# Side-chain edits in a minibinder against a SOCS box domain-containing protein

The starting design was a 91-residue minibinder that lay against its target, a SOCS box domain-containing protein from Cucujiformia, mainly through helix 1, helix 4 and the loop before helix 4.

Target sequence: MESSGMIFVFLQCYFDNDFKQLPRDCLNDRRKRREIIEYMNTVIEGCNKGRSSQKSAKEAVTCILRYHDVMRDSNSSVCLMGKFHNVLYVALKLCFDWQVKDSGTIGTLLEQIFSCEKTFERLVLGSIFGVRAPYFVSGWKSDFDDPEENLRAVVFFLDHACTANLDFESDSGSQMRMIDVPLESCGCTTPLMLSVQLGLADKVHIFLRFGALLRAGEKDRENVSVVQNIILKLSEFEHRYPFNLIAILQLILRVIPSLTPHLNGMLSYLGDIQQKSLLMKFNTLIEDGLIPLTRSGIIPPELKHLCRCEIRKSLWYNHQLPQGIQELQIPESLRRYIDIMLD

Starting design: MRRFSRDEITEMIDQVQDVVDILRLIANERQLRMADETQALVDRLRRRVADPGTDDDELLDDLRDLMEAFFALLRSRGFNVDVWERAVLGN

Computed backbone of the complex, before any changes:
Amino acid sequence: MESSGMIFVFLQCYFDNDFKQLPRDCLNDRRKRREIIEYMNTVIEGCNKGRSSQKSAKEAVTCILRYHDVMRDSNSSVCLMGKFHNVLYVALKLCFDWQVKDSGTIGTLLEQIFSCEKTFERLVLGSIFGVRAPYFVSGWKSDFDDPEENLRAVVFFLDHACTANLDFESDSGSQMRMIDVPLESCGCTTPLMLSVQLGLADKVHIFLRFGALLRAGEKDRENVSVVQNIILKLSEFEHRYPFNLIAILQLILRVIPSLTPHLNGMLSYLGDIQQKSLLMKFNTLIEDGLIPLTRSGIIPPELKHLCRCEIRKSLWYNHQLPQGIQELQIPESLRRYIDIMLD
Amino acid sequence: MRRFSRDEITEMIDQVQDVVDILRLIANERQLRMADETQALVDRLRRRVADPGTDDDELLDDLRDLMEAFFALLRSRGFNVDVWERAVLGN
């Protein structure tokens, strides 16, 4: 394609002449990243002569990804860091702003970020804590204007990660989905656990739809799962529970068959006095109506719910959660149920 | 603690305020008292940042007090803020 040759030529020239002259730490500055984004927009618009903006934006992103690879390869496959890494965030912003559709290109971008950083916290943390949160840790100012835009970007990249069938290898060699990659600055907790700890039921809902795992983060030594955390937090209250915590418990109960295995796990680590105390607190939550009998181990879960859990598990294994729900040959009301829009 | 500009301090105040507002919704009685203490420090620092007569060293002392209270509140909810504390307070 002639336009792909034009974008490549412009951007190769830009990298060889203009970008080369930038200080190594230049792209720590949000303003400088935005200047580069605007230059790239100008190139994309100038080369977009009757072509889809998708092709032009994809080609520009591909040039950035190639630059990052070339510079890393020139350093014995070790990222040079600084501007050589942070230019990937120019690519990330372009992908979102132009709504790039090619999951292969976006998958390569996500893999390059993870290869260098081993986390997605610069993208994810602002959608949970607020766009200024990465600044507290590293001086990094988010390229997103507010948490809602940042959350839409997180969802955009999660959708593409699913379509590209991405798994990310932890330091221990285990495979992780993007949504479960730890937030290093937060004690290696997960986005789901952080949202539960903040009482952000709307974010818990989104992350559970993407199949976020209920375990504690890989490096969390406390061994407290998400389920255990919400039960313990609710137990701090007597009969008057915060609405957001109730909402979080209800959402969690849509994705597990019952609380029985989680309660048994908690009890197995406790002495006799603490076990009795926890069982009393658990019974109080049942009596107050927060835990349905069908989730408590007293009455079996309904068959419809067990089927939901198994269907979601199968879709998760195939990188089809939640996208694959819409392709099921079932009524819309059942698709909404499987997508955990309903208790 | 590194030296934050008045604009940077304002951004930090805004972030702390947003998180305190969220945490109140799920706070027990002790945590509500901690949130009230943190809110008082937010209100004080916001007024003093807006006052051109306030000394920059005094603003940084007030910011340290605010961030220590904020991190204590986050820890009370189970957050590991060790990295954040080192990055902001410079220990």

Helix 1 ran from the target's Tyr135 and Phe136, past Phe129, to Leu198 and Leu200. Alongside it, binder Phe79 and Trp84 rested on a largely hydrophobic surface around target Phe129. All structures and outcomes were computed, not measured, with each effect judged by comparing predicted interfaces. Each mutant was built on, and compared with, the best design so far, called the reference.

## L25G/F79Y

Computed binding fell sharply with L25G/F79Y. Phe79 had touched target Phe129, Leu194, Gln197 and Leu198, whereas tyrosine kept only Leu194. Its hydroxyl may suit this greasy patch poorly, though glycine at the peripheral position 25 could also have weakened helix 1.

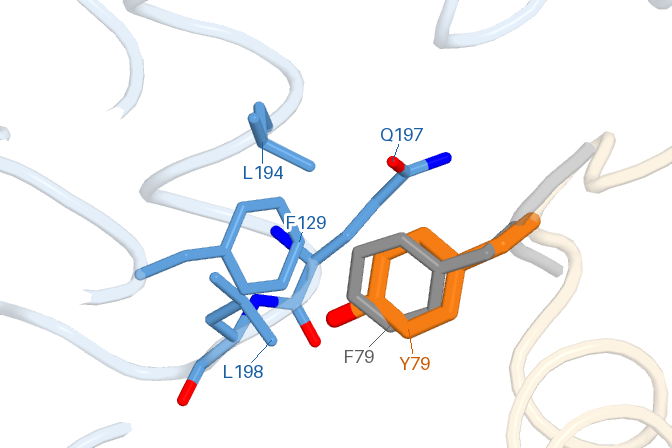
F79Y, with the old side chain gray, the new one orange, and target Phe129, Leu194, Gln197 and Leu198 blue. Each close-up shows one of several predicted models, with close polar atoms joined by dashes; some don't hold up in repeat predictions, and the text doesn't count them.

## E8W/I22L

The calculation disfavored E8W/I22L. Trp8 stayed against target Tyr135 but lacked the glutamate's hydrogen bond. Leu22, branched differently from isoleucine, held target Leu200 and let go of Leu198. Either loss could have mattered.

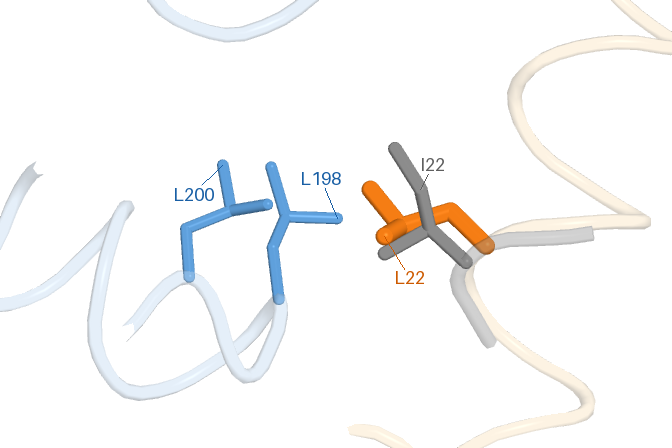
I22L beside target Leu198 and Leu200.

## Q15E/V83Y

Q15E/V83Y lowered computed binding. The hydrogen bond from binder position 15 moved from the backbone of target Phe129 to that of Ala133, and Tyr83 added contact with target Val137. These contacts do not readily explain the decline, although partly burying a charge at position 15 may be costly.

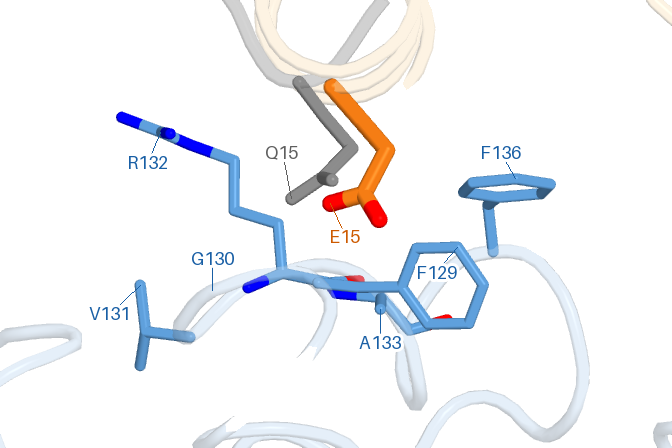
Q15E among target Phe129, Arg132, Ala133 and Phe136.

## Q15M/W84Y

Q15M/W84Y was strongly disfavored by the calculation, and the mutant could not be placed reliably on the target. Trp84 had spanned target Phe129, Phe136, Val137 and Cys186 while hydrogen bonding to Ser185. Tyrosine may be too small for that role, but its effect cannot be separated from that of replacing Gln15.

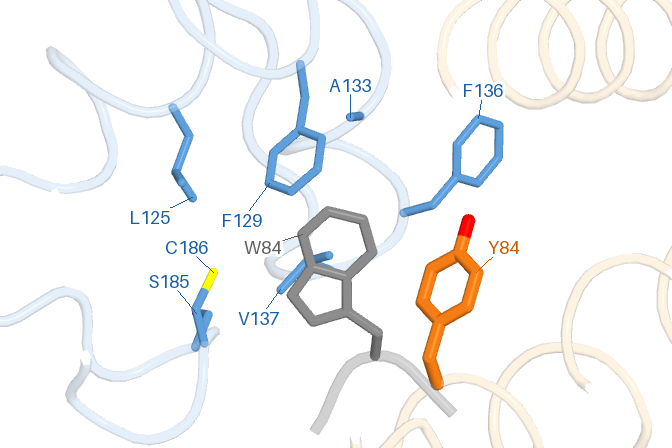
W84Y with target Phe129, Phe136, Val137, Ser185 and Cys186.

## E11D/V83S

With E11D/V83S, computed binding went down. Asp11 preserved the salt bridge to target Lys141, and Ser83 traded packing against target Ser185 for a hydrogen bond to its backbone. The cost may have arisen elsewhere, as binder Gln15 and Phe79 both lost interactions with target Phe129.

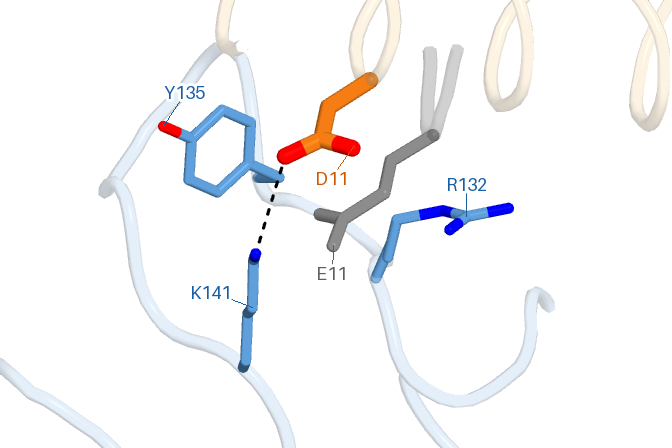
E11D near target Arg132, Tyr135 and Lys141.

## E8W/N28Y

E8W/N28Y sent computed binding far down and left the binder's placement uncertain. Glu8 and Asn28 had formed hydrogen bonds to target Tyr135 and Glu236, respectively. Bulky rings may have disrupted these polar attachments at opposite ends of helix 1.

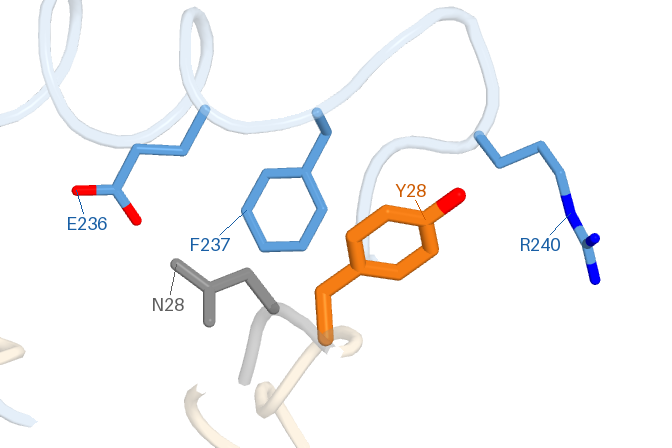
N28Y beside target Glu236, Phe237 and Arg240.

## E8D/F79W

The E8D/F79W mutant was disfavored by the calculation. Asp8 retained the hydrogen bond to target Tyr135, while Trp79 gained target Cys186 and lost Gln197. The larger ring may have fitted awkwardly, though the contacts changed little.

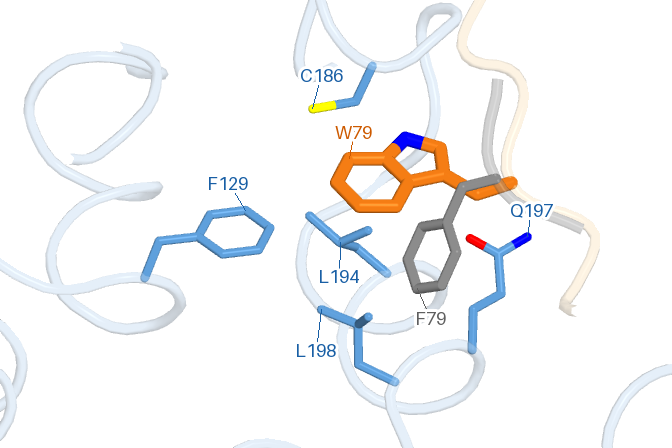
F79W among target Phe129, Cys186, Leu194, Gln197 and Leu198.

## R2V/A27L

A large drop in computed binding followed R2V/A27L. Valine could not replace Arg2's hydrogen bond to target Tyr135, and Leu27, like alanine, only grazed target Phe237. Other binder residues lost contacts with target Phe129 and Val137, suggesting that edits at the rim had shifted the center.

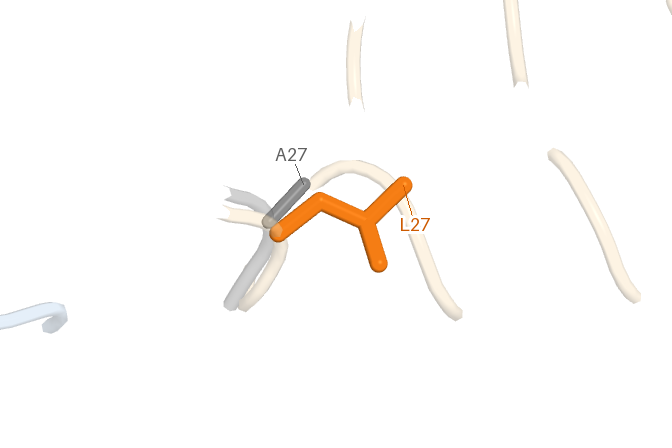
A27L, with no target residue near enough to be drawn.

## V19W/N80M

The calculation weighed heavily against V19W/N80M. Trp19 reached target Leu198 as well as Phe129, while Met80 largely gave up the asparagine's contact with target Gly187. Binder Gln15 and Phe79 lost interactions with target Phe129, perhaps crowded out by the tryptophan.

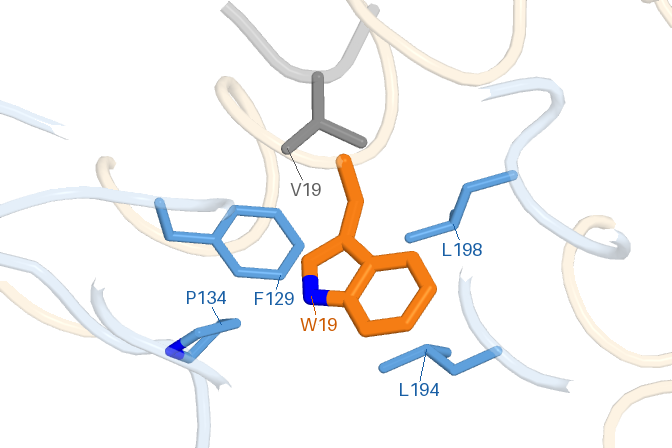
V19W facing target Phe129, Pro134, Leu194 and Leu198.

## Q15V/F79L

Computed binding rose with Q15V/F79L, which replaced the starting design as the reference. Val15 kept target Phe136 but gave up the hydrogen bond to the Phe129 backbone, so that bond was dispensable here. Leu79 retained the phenylalanine's partners, while binder Leu23 gained target Leu198 and binder Ile26 gained target Pro242. Smaller nonpolar side chains may have let helix 1 settle closer.

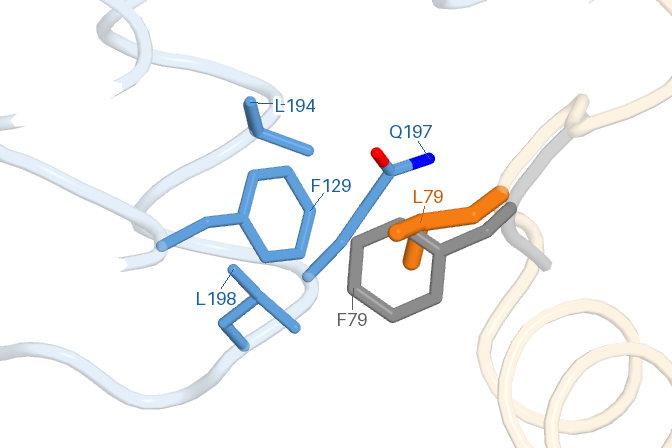
F79L against target Phe129, Leu194, Gln197 and Leu198.

## L23Y/W84M

L23Y/W84M cut computed binding steeply. Leu23 had rested on target Leu198, but tyrosine found no lasting partner. Met84 kept only target Val137 and Ser185, without hydrogen bonds. As with W84Y, losing the broad indole ring is a plausible cause, though it was not isolated.

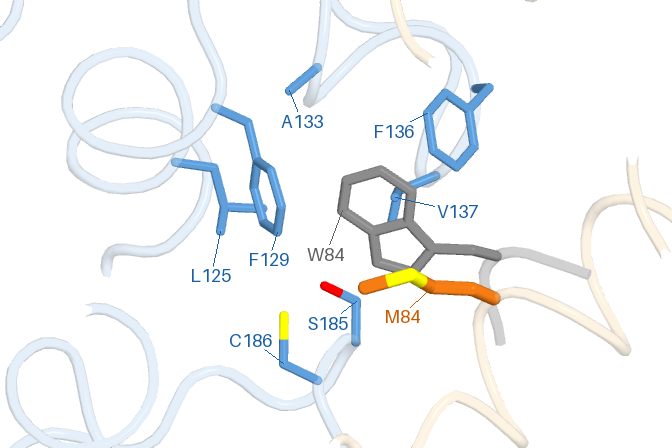
W84M with target Phe129, Ala133, Phe136, Val137, Ser185 and Cys186.

## L25E/L79I

The calculation favored L25E/L79I, and both edits were carried forward. Glu25, like leucine, merely brushed target Pro242 and Asn244. Ile79 held target Leu194, Gln197 and Leu198 but lost Phe129. The contacts leave the gain unexplained, though glutamate may better suit a position at the interface's edge.

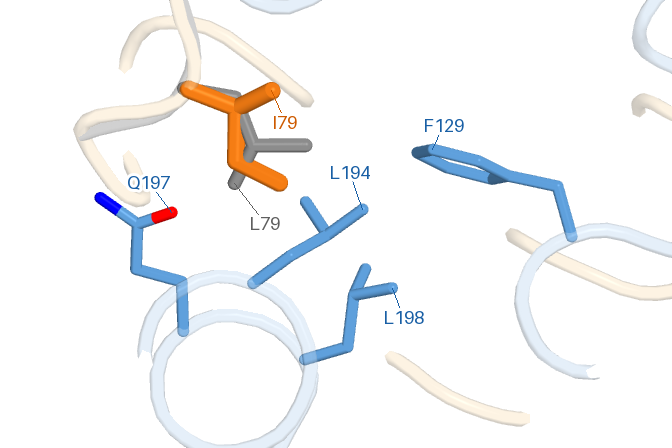
L79I beside target Phe129, Leu194, Gln197 and Leu198.

## M12Q/I22Y

Computed binding declined with M12Q/I22Y. Binder position 12 still met target Phe136, and position 22 still met target Leu200. With the partners unchanged, one inference is that these hydrophobic spots prefer nonpolar side chains to an amide or a phenol.

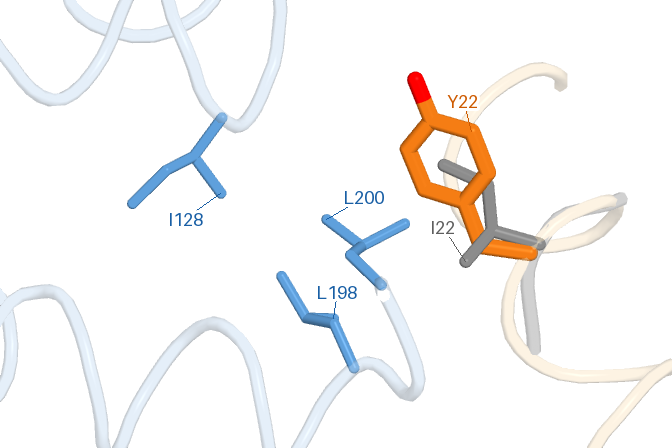
I22Y near target Ile128, Leu198 and Leu200.

## E11F/A27K

E11F/A27K was heavily disfavored by the calculation. Glu11 had formed salt bridges with target Arg132 and Lys141, whereas phenylalanine offered only packing, against Arg132 and Tyr135. Lys27 made no stable contact, and its neighbor Asn28 lost the hydrogen bond to target Glu236. A new salt bridge from binder Asp18 to target Arg132 apparently could not compensate.

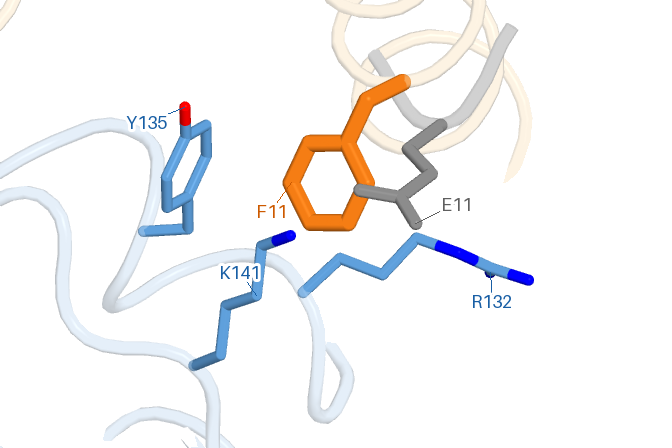
E11F among target Arg132, Tyr135 and Lys141.

## M67Q/R77M

M67Q/R77M left computed binding about level, and neither edit was kept. Gln67 drew back from target Phe136. Replacing Arg77 removed a salt bridge to target Glu236 and a hydrogen bond to Gln197, but also a positive charge beside target Lys233. That lysine gained hydrogen bonds to binder Gln31 and the Ile26 backbone, so gains and losses may have canceled.

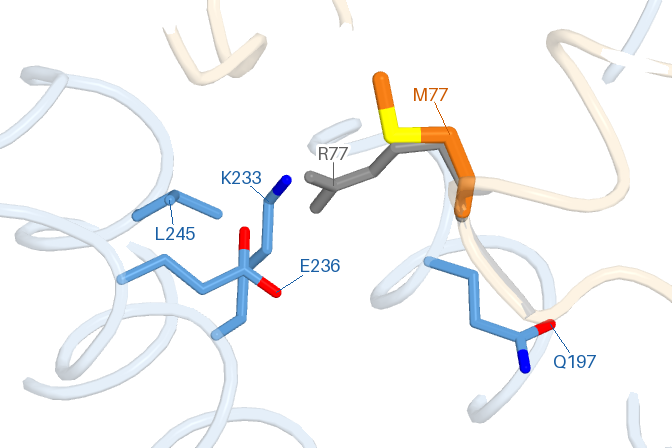
R77M with target Gln197, Lys233, Glu236 and Leu245.

## V15F/R77F

V15F/R77F raised computed binding and became the reference. In the preceding reference, Val15 had touched target Arg132, Ala133 and Phe136; phenylalanine added Phe129 and Pro134. Phe77 lay against target Lys233 without arginine's like charge. Broader packing and less repulsion may together have outweighed the loss of Arg77's polar bonds and of binder Glu8's hold on target Tyr135.

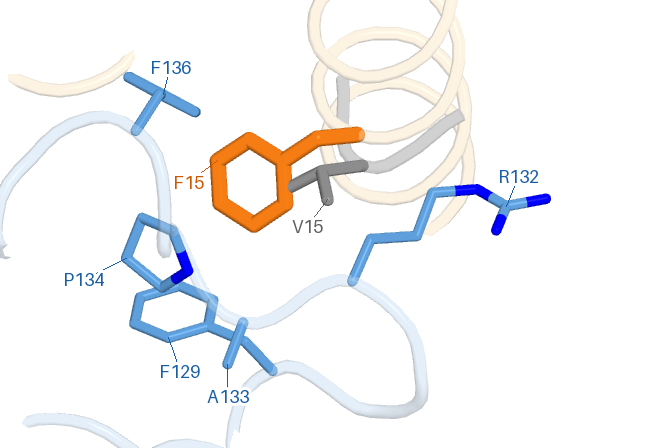
V15F against target Phe129, Arg132, Ala133, Pro134 and Phe136.

## Q15F/L25E/R77F/F79I

The best design overall carried these four edits, with a confidently predicted interface and computed binding far above the start.

Final design: MRRFSRDEITEMIDFVQDVVDILREIANERQLRMADETQALVDRLRRRVADPGTDDDELLDDLRDLMEAFFALLRSFGINVDVWERAVLGN

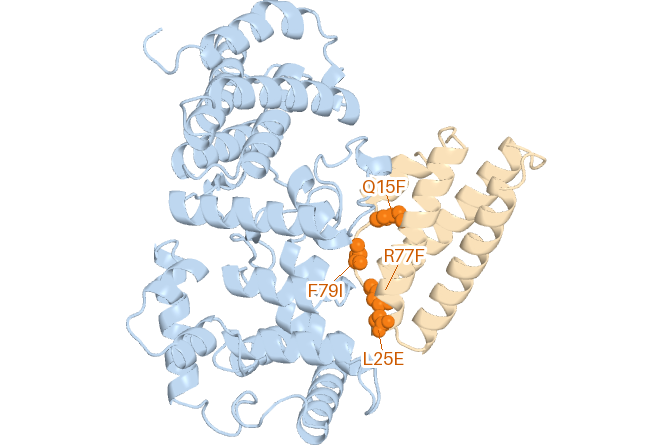
The final complex, with the target pale blue, the binder pale orange and side chains that differ from the start as orange spheres.

## What this target wants from a binder

Because edits came in pairs, preferences at single positions remain inferences. The predictions favor a hydrophobic center, with binder Phe15 and Trp84 spreading their rings over the target surface from Phe129 to Val137, supported by nonpolar Met12 and Val19. Around target Leu194, Leu198 and Leu200, they favor aliphatic side chains: binder Ile22, Leu23 and Ile26, with isoleucine or leucine at 79.

At the rim, the favored design placed binder Glu11 and Asp18 opposite target Lys141 and Arg132, and binder Asn28 against target Glu236. It also had an uncharged ring at 77 beside target Lys233, and glutamate at the barely engaged position 25.

The predictions argue against replacing Trp84, putting tyrosine or tryptophan at 79, or forcing large rings into 19, 22 or 23. They also discourage glycine within helix 1, and trading the polar side chains at 2, 8, 11 and 28 for hydrophobic ones.